The target was a KTSC domain-containing protein: MTAATPAHVEYVGFRATVTRREYTLRVRQGVDAEDFTLVIPNEAFLAHRARYQDAPEICYLKLQRELAASPGTRPARLLSVTDQDLEEYRVAHAPKSPGRAKTPPSQAPPAR

Starting nanobody, numbered sequentially along its chain: EVQLVESGGGLVQAGGSLRLSCVASGIIGSGNIMAWYRQPPGNERDWVATIGPIGTLYADSVKGRFTVSRDNAKNTLYLQMNSLEPEDTATYYCWDSRSKIWGQGTLVTVSS

Backbone model:
Amino acid sequence: MTAATPAHVEYVGFRATVTRREYTLRVRQGVDAEDFTLVIPNEAFLAHRARYQDAPEICYLKLQRELAASPGTRPARLLSVTDQDLEEYRVAHAPKSPGRAKTPPSQAPPAR
Amino acid sequence: EVQLVESGGGLVQAGGSLRLSCVASGIIGSGNIMAWYRQPPGNERDWVATIGPIGTLYADSVKGRFTVSRDNAKNTLYLQMNSLEPEDTATYYCWDSRSKIWGQGTLVTVSS
């Protein structure tokens, strides 16, 4: 039933303009290949919301989410990386500490 | 809770090879995105490679020399590093997208 030809992604490169960087990812499945352009505004880098060296992975994660959201539907070939995408990247990659994961049992005295 | 443990680091001469492992103590699944990062001494953590459902992606500095793979039956992520250069010296970390956690790292030292 399911013909699971694994998808392969290639980071093709980027093109810089005066306002944005445009990253091209090529997704190949079997003999089919599709190019997606992921756009990050220059302001995101200048404001330190993103680092240049992380951009290919940021774009990969964005493309993965878009493809997963609509498995039977073609996503747009031009995708904008939003400030929310950048925030999620930073949060997901922050070091995690053991937090206060345990809630003490309820020990409240009887109300008066 | 998922924990990630990296291993396989060590001292190697330039031109040599190493294979790093990252073993997860929880269920990771093939739908996760996992990544390798590295932190050279005195520097920020840099992205190296990513593997997920749409395929693999590599930083330009390692493309053609490093191969990321995983064995879902063993809950293990691998990084095969060939043609190592002194610039590859770093602590290597794995990261998991579902749990959003980092491993503790394994040190790779490449001598000339």

All structures and binding effects here were predicted by a model, and experiments might show otherwise.

The first step, T56S+L57R+K100T, made predicted binding much weaker. In the starting design, which remained the reference, binder L57 in CDR2 lay against target V9, Y11, P56 and Y60, T56 grazed target V9, and K100 rested on target A92. The variant could not be placed reliably. A charged arginine in the largely nonpolar patch around position 57 was a plausible cause, although the mutations were not separated.

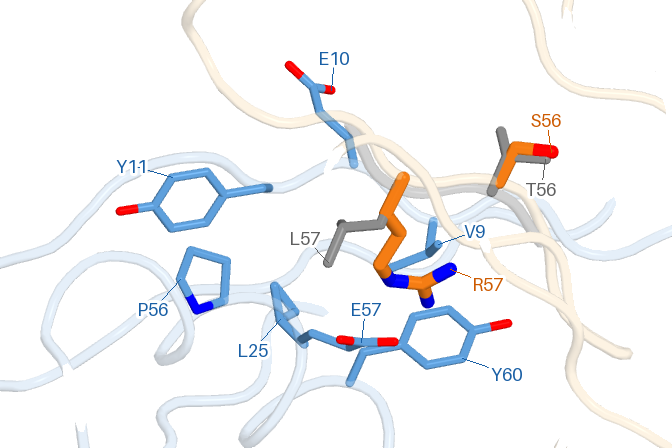
L57R and T56S are overlaid on the reference pose near target V9, Y11, P56 and Y60, with old side chains gray, new ones orange and target residues blue. The close-ups each come from a single predicted structure, whose polar contacts are dashed; a bond that most other predictions lack is treated as absent in the text.

P53L+S99Y gave a poorer predicted binder and was dropped. P53 in CDR2 had packed against target Q64, whereas S99 in CDR3 had no lasting contact. The variant's binding mode was uncertain, leaving the loss unexplained.

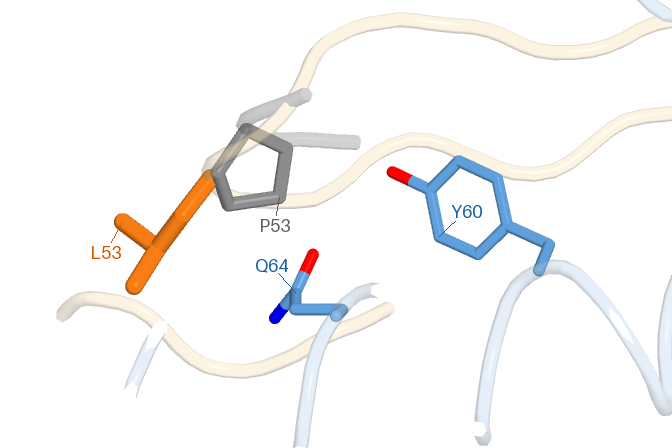
P53L is shown beside target Y60 and Q64.

G31D+L57M+S97L outperformed the starting design in silico and became the reference. Binder M57 kept all of leucine's partners and also reached target L25, perhaps because methionine is longer and more flexible while still nonpolar. Residue 31 in CDR1 made no steady contact before or after, and L97 in CDR3 only brushed target L61 and A92. The contacts pointed toward M57, but its contribution was not isolated.

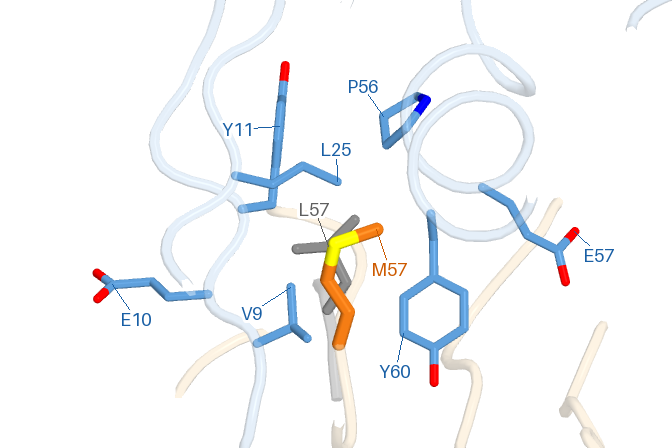
L57M is shown among target V9, Y11, L25, P56 and Y60.

With I33T, predicted binding was stronger, and the mutation was carried forward. This CDR1 isoleucine had packed against target Y60, L61 and Q64, whereas the smaller threonine hydrogen-bonded to Q64. A hydroxyl may have suited the glutamine's polar amide better than a hydrocarbon did. Nearby, binder I54 lost its backbone hydrogen bond to Q64, and binder T56 gained a main-chain bond with target A7.

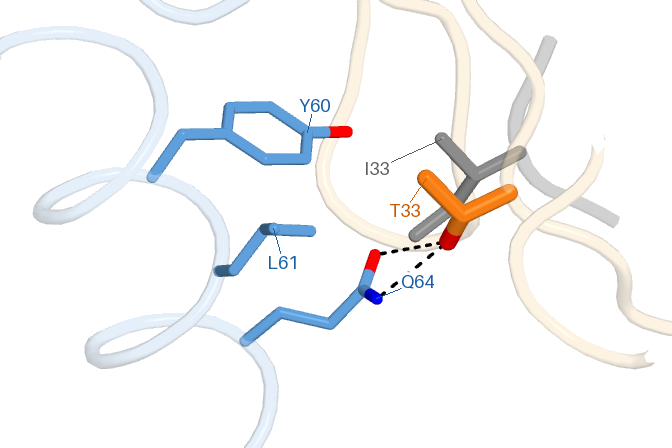
I33T is shown next to target Y60, L61 and Q64.

P53A+W95L produced a better predicted binder, which became the reference. Where proline had packed against target Q64, A53 made a backbone hydrogen bond to it, possibly helped by release from the proline ring. In CDR3, L95 kept tryptophan's contact with target H93 but gave up its packing and hydrogen bond with target A92. The framework adjusted too: among other shifts, binder Y37 gained packing and a hydrogen bond with target E57 while losing its bond to target Y89. Either mutation, or both, could have brought the gain.

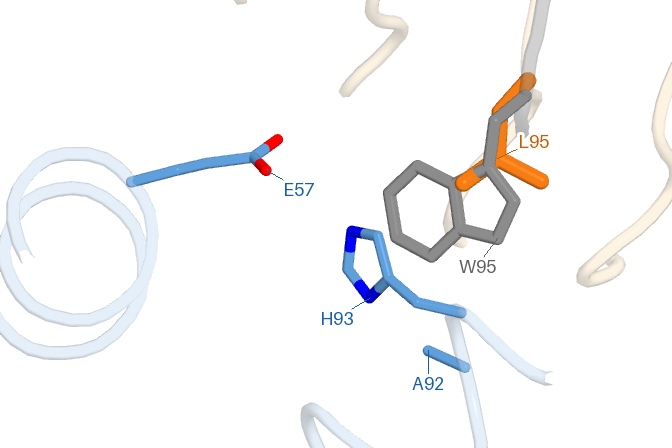
W95L is shown with target E57, A92 and H93.

G52S underperformed badly in silico and was discarded. Serine kept this CDR2 position's backbone hydrogen bond to target Y60 and even added packing and a side-chain bond there. Elsewhere, however, binder T33 lost its bond to target Q64, T50 its bond to target E57, and W47 its contact with target P56. The added side chain probably shifted the nanobody enough to spoil the surrounding fit, and new packing between binder L97 and target L61 did not compensate.

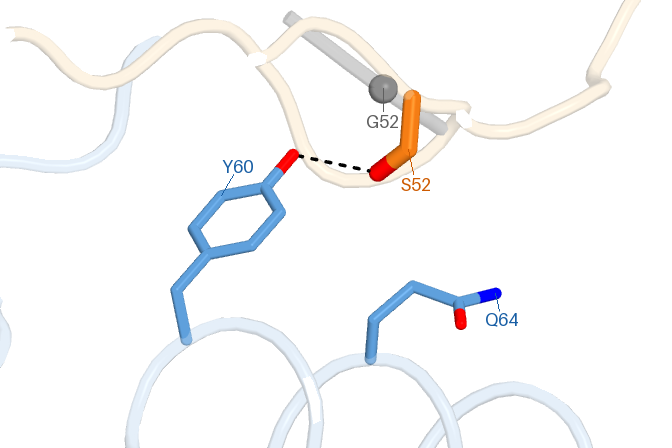
G52S is shown beside target Y60 and Q64.

Predicted binding was far weaker with M57N, so methionine stayed. It had spanned target V9, E10, Y11, L25, P56 and Y60, bridging strands and helix, and no dependable complex emerged without it. The short, polar asparagine presumably could not cover that surface, consistent with the earlier loss in the arginine variant.

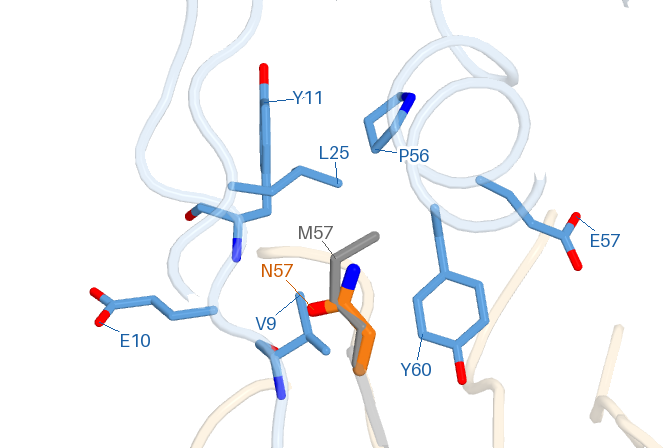
M57N is overlaid on the reference pose among target V9, Y11, L25, P56 and Y60.

G55T gave a much poorer predicted binder and was rejected. The backbone of G55 in CDR2 had hydrogen-bonded to target Y60, while the variant had no well-defined placement. Glycine fits tight spaces and adopts backbone angles that are difficult for a branched residue, and either property might have mattered.

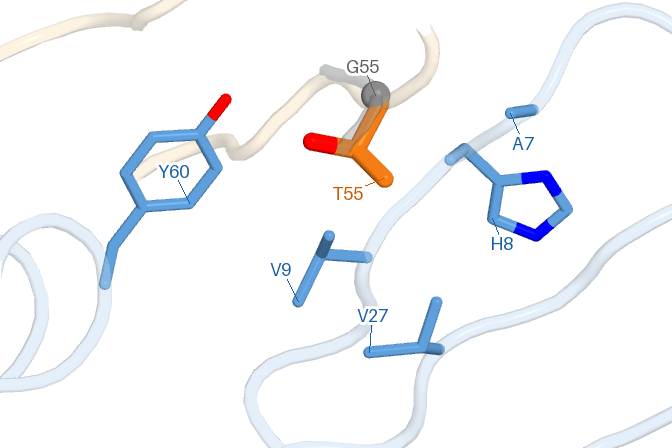
G55T is overlaid on the reference pose near target A7, H8, V9 and Y60.

I54Y underperformed the reference in silico and was not kept. This CDR2 isoleucine had nestled among target V9, Y60, L63, Q64 and L67. Tyrosine reached target A7 and made backbone hydrogen bonds with V9 and Y60, but no longer touched L63. Binder T56 also lost its main-chain bond with target V9, and M57 its packing there, suggesting that the larger ring was accommodated at its neighbors' expense.

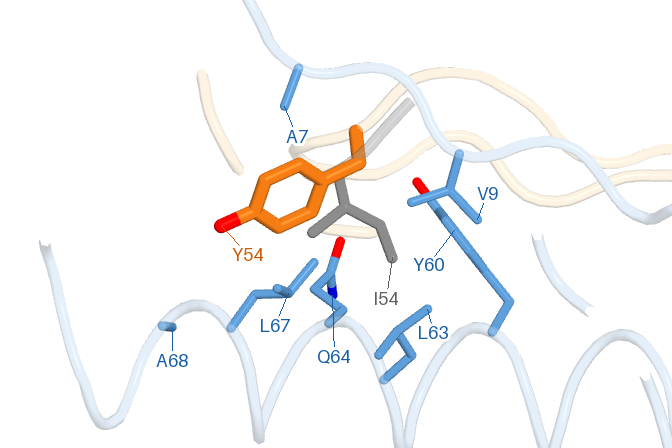
I54Y is shown among target A7, V9, Y60, L63, Q64 and L67.

After T33S+G52E+G55N, predicted binding was much weaker, and the reference stood. The step altered a binder residue bonded to target Q64 and both glycines bonded to target Y60, and it yielded no trustworthy pose. Serine retained a hydroxyl, so the glycine replacements were the likelier culprits, given the earlier single mutations at those sites.

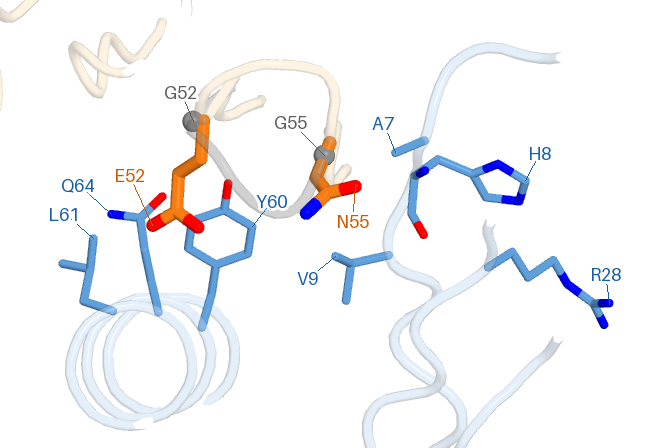
G55N and G52E are overlaid on the reference pose near target V9, Y60 and Q64.

G55A+L95K+I101V was a far poorer predicted binder and was set aside. In the reference, binder G55 bonded to target Y60, L95 leaned on target H93, and I101 in CDR3 had no steady partner. The new contacts could not be established. Even a methyl group may have been too much at position 55, though the charge at 95 or the change at 101 could also have contributed.

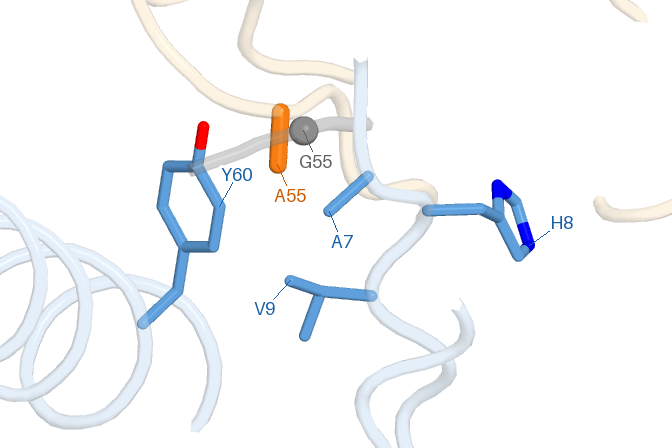
G55A is shown near target A7, H8, V9 and Y60.

I54T+L97F underperformed by a wide margin in silico and was abandoned, with no reliable complex to inspect. Threonine would offer less nonpolar surface to target V9, L63 and L67. Phenylalanine, meanwhile, added bulk where binder L97 had only skimmed target E57, L61, A92 and H93. The two effects could not be disentangled.

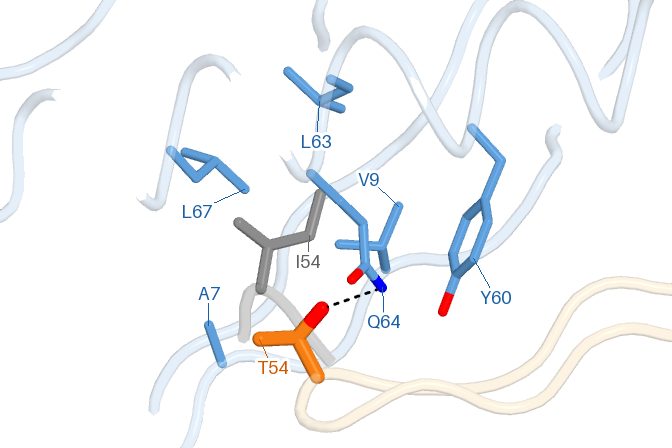
I54T is shown among target V9, Y60, L63, Q64 and L67.

T50V+I51V left predicted binding essentially unchanged, and the reference was retained. In CDR2, V50 still packed against target Y60 but lacked threonine's hydrogen bond to target E57, while residue 51 stayed in glancing contact with Y60. That bond appeared dispensable here, although new packing of binder L97 against target L61 may have offset its loss.

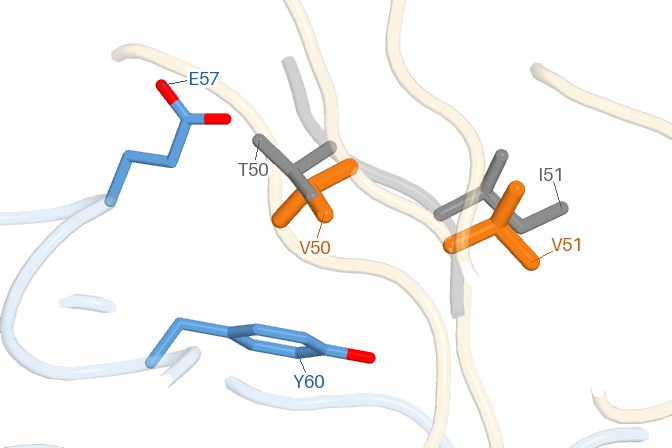
T50V and I51V are shown beside target E57 and Y60.

G55Y made predicted binding much weaker and was dropped. The glycine's backbone bond to target Y60 could not be confirmed in the variant, whose placement was uncertain. Tyrosine and threonine differ greatly in shape, so their similar outcomes suggested a need for glycine itself.

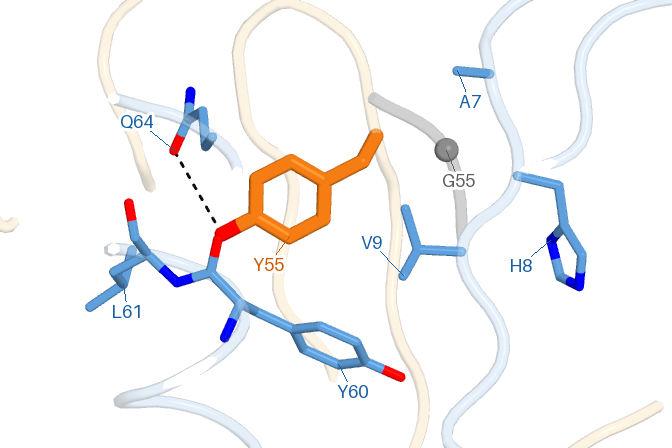
G55Y is shown near target A7, H8, V9 and Y60.

T50V+G52R+I101L yielded a much poorer predicted binder and was not adopted. No credible pose showed what became of the bonds from binder T50 to target E57 and from G52 to target Y60. Since T50V had been tolerated alongside I51V, and I101 made no steady contact, crowding by arginine at position 52 was the most plausible explanation.

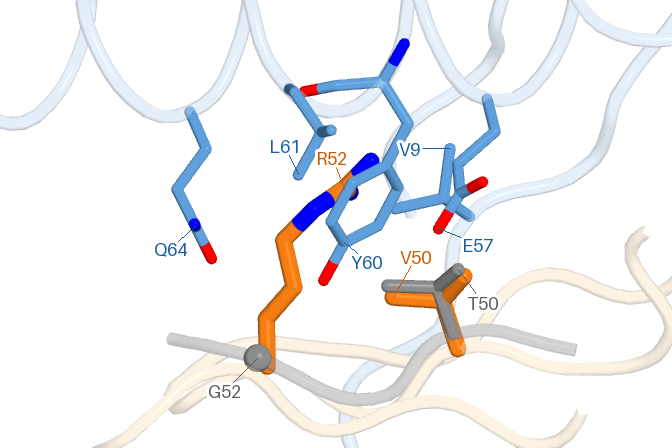
G52R and T50V are overlaid on the reference pose near target E57, Y60 and Q64.

T33G+A35T+G52Y strongly underperformed in silico, leaving the reference in place. It removed the hydroxyl that bonded to target Q64, enlarged a CDR1 alanine lying just within reach of target E57, and put an aromatic ring beside target Y60. The complex was too uncertain to interpret, but the loss matched every other replacement of binder G52.

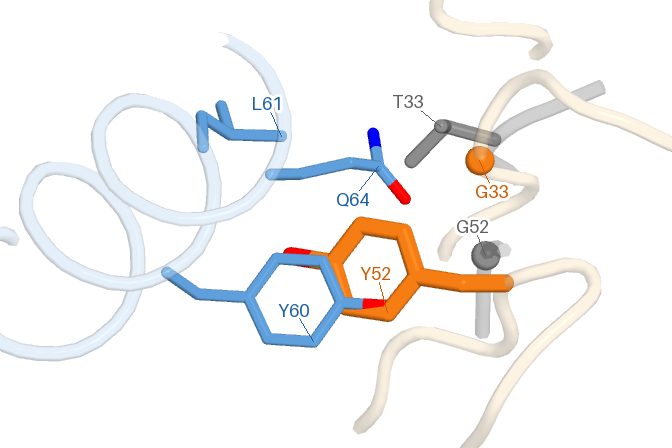
G52Y and T33G are overlaid on the reference pose near target Y60, L61 and Q64.

The best design overall carried G31D+I33T+P53A+L57M+W95L+S97L. It was a far better predicted binder than the start, with a confidently modelled interface.

Its sequence was: EVQLVESGGGLVQAGGSLRLSCVASGIIGSDNTMAWYRQPPGNERDWVATIGAIGTMYADSVKGRFTVSRDNAKNTLYLQMNSLEPEDTATYYCLDLRSKIWGQGTLVTVSS

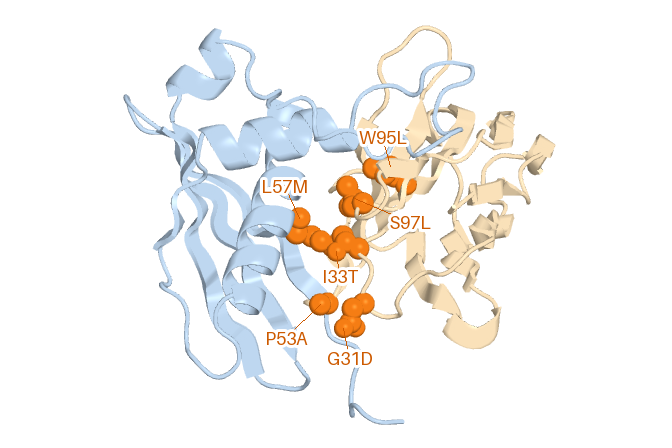
The final complex is shown with the target pale blue, the binder pale orange and side chains that differ from the start as orange spheres.

For this target, the predictions favored a CDR2 fitted closely around target Y60, with glycine at binder positions 52 and 55 and nonpolar side chains beside them. Isoleucine suited position 54, facing target L63 and L67, and flexible methionine suited position 57, facing target V9, Y11 and L25. Target Q64 was best served by a small hydrogen-bonding residue, threonine, at binder position 33. Alanine at 53 and leucine at 95 were favored as a pair, while position 50 accepted either threonine or, together with I51V, valine.

Unmutated binder residues completed the modelled interface, although their importance was not tested. T56 paired with the backbone of target V9, Y37 and W47 met target E57, E44 formed a salt bridge with target R51, and Y37, K100 and W102 covered the target stretch from V91 to A94. The predictions disfavored every side chain tried at binder positions 52 and 55, as well as variants with a polar or charged residue at 57 or a bulky aromatic or small polar one at 54. Added local contacts were no advantage when the neighboring fit suffered.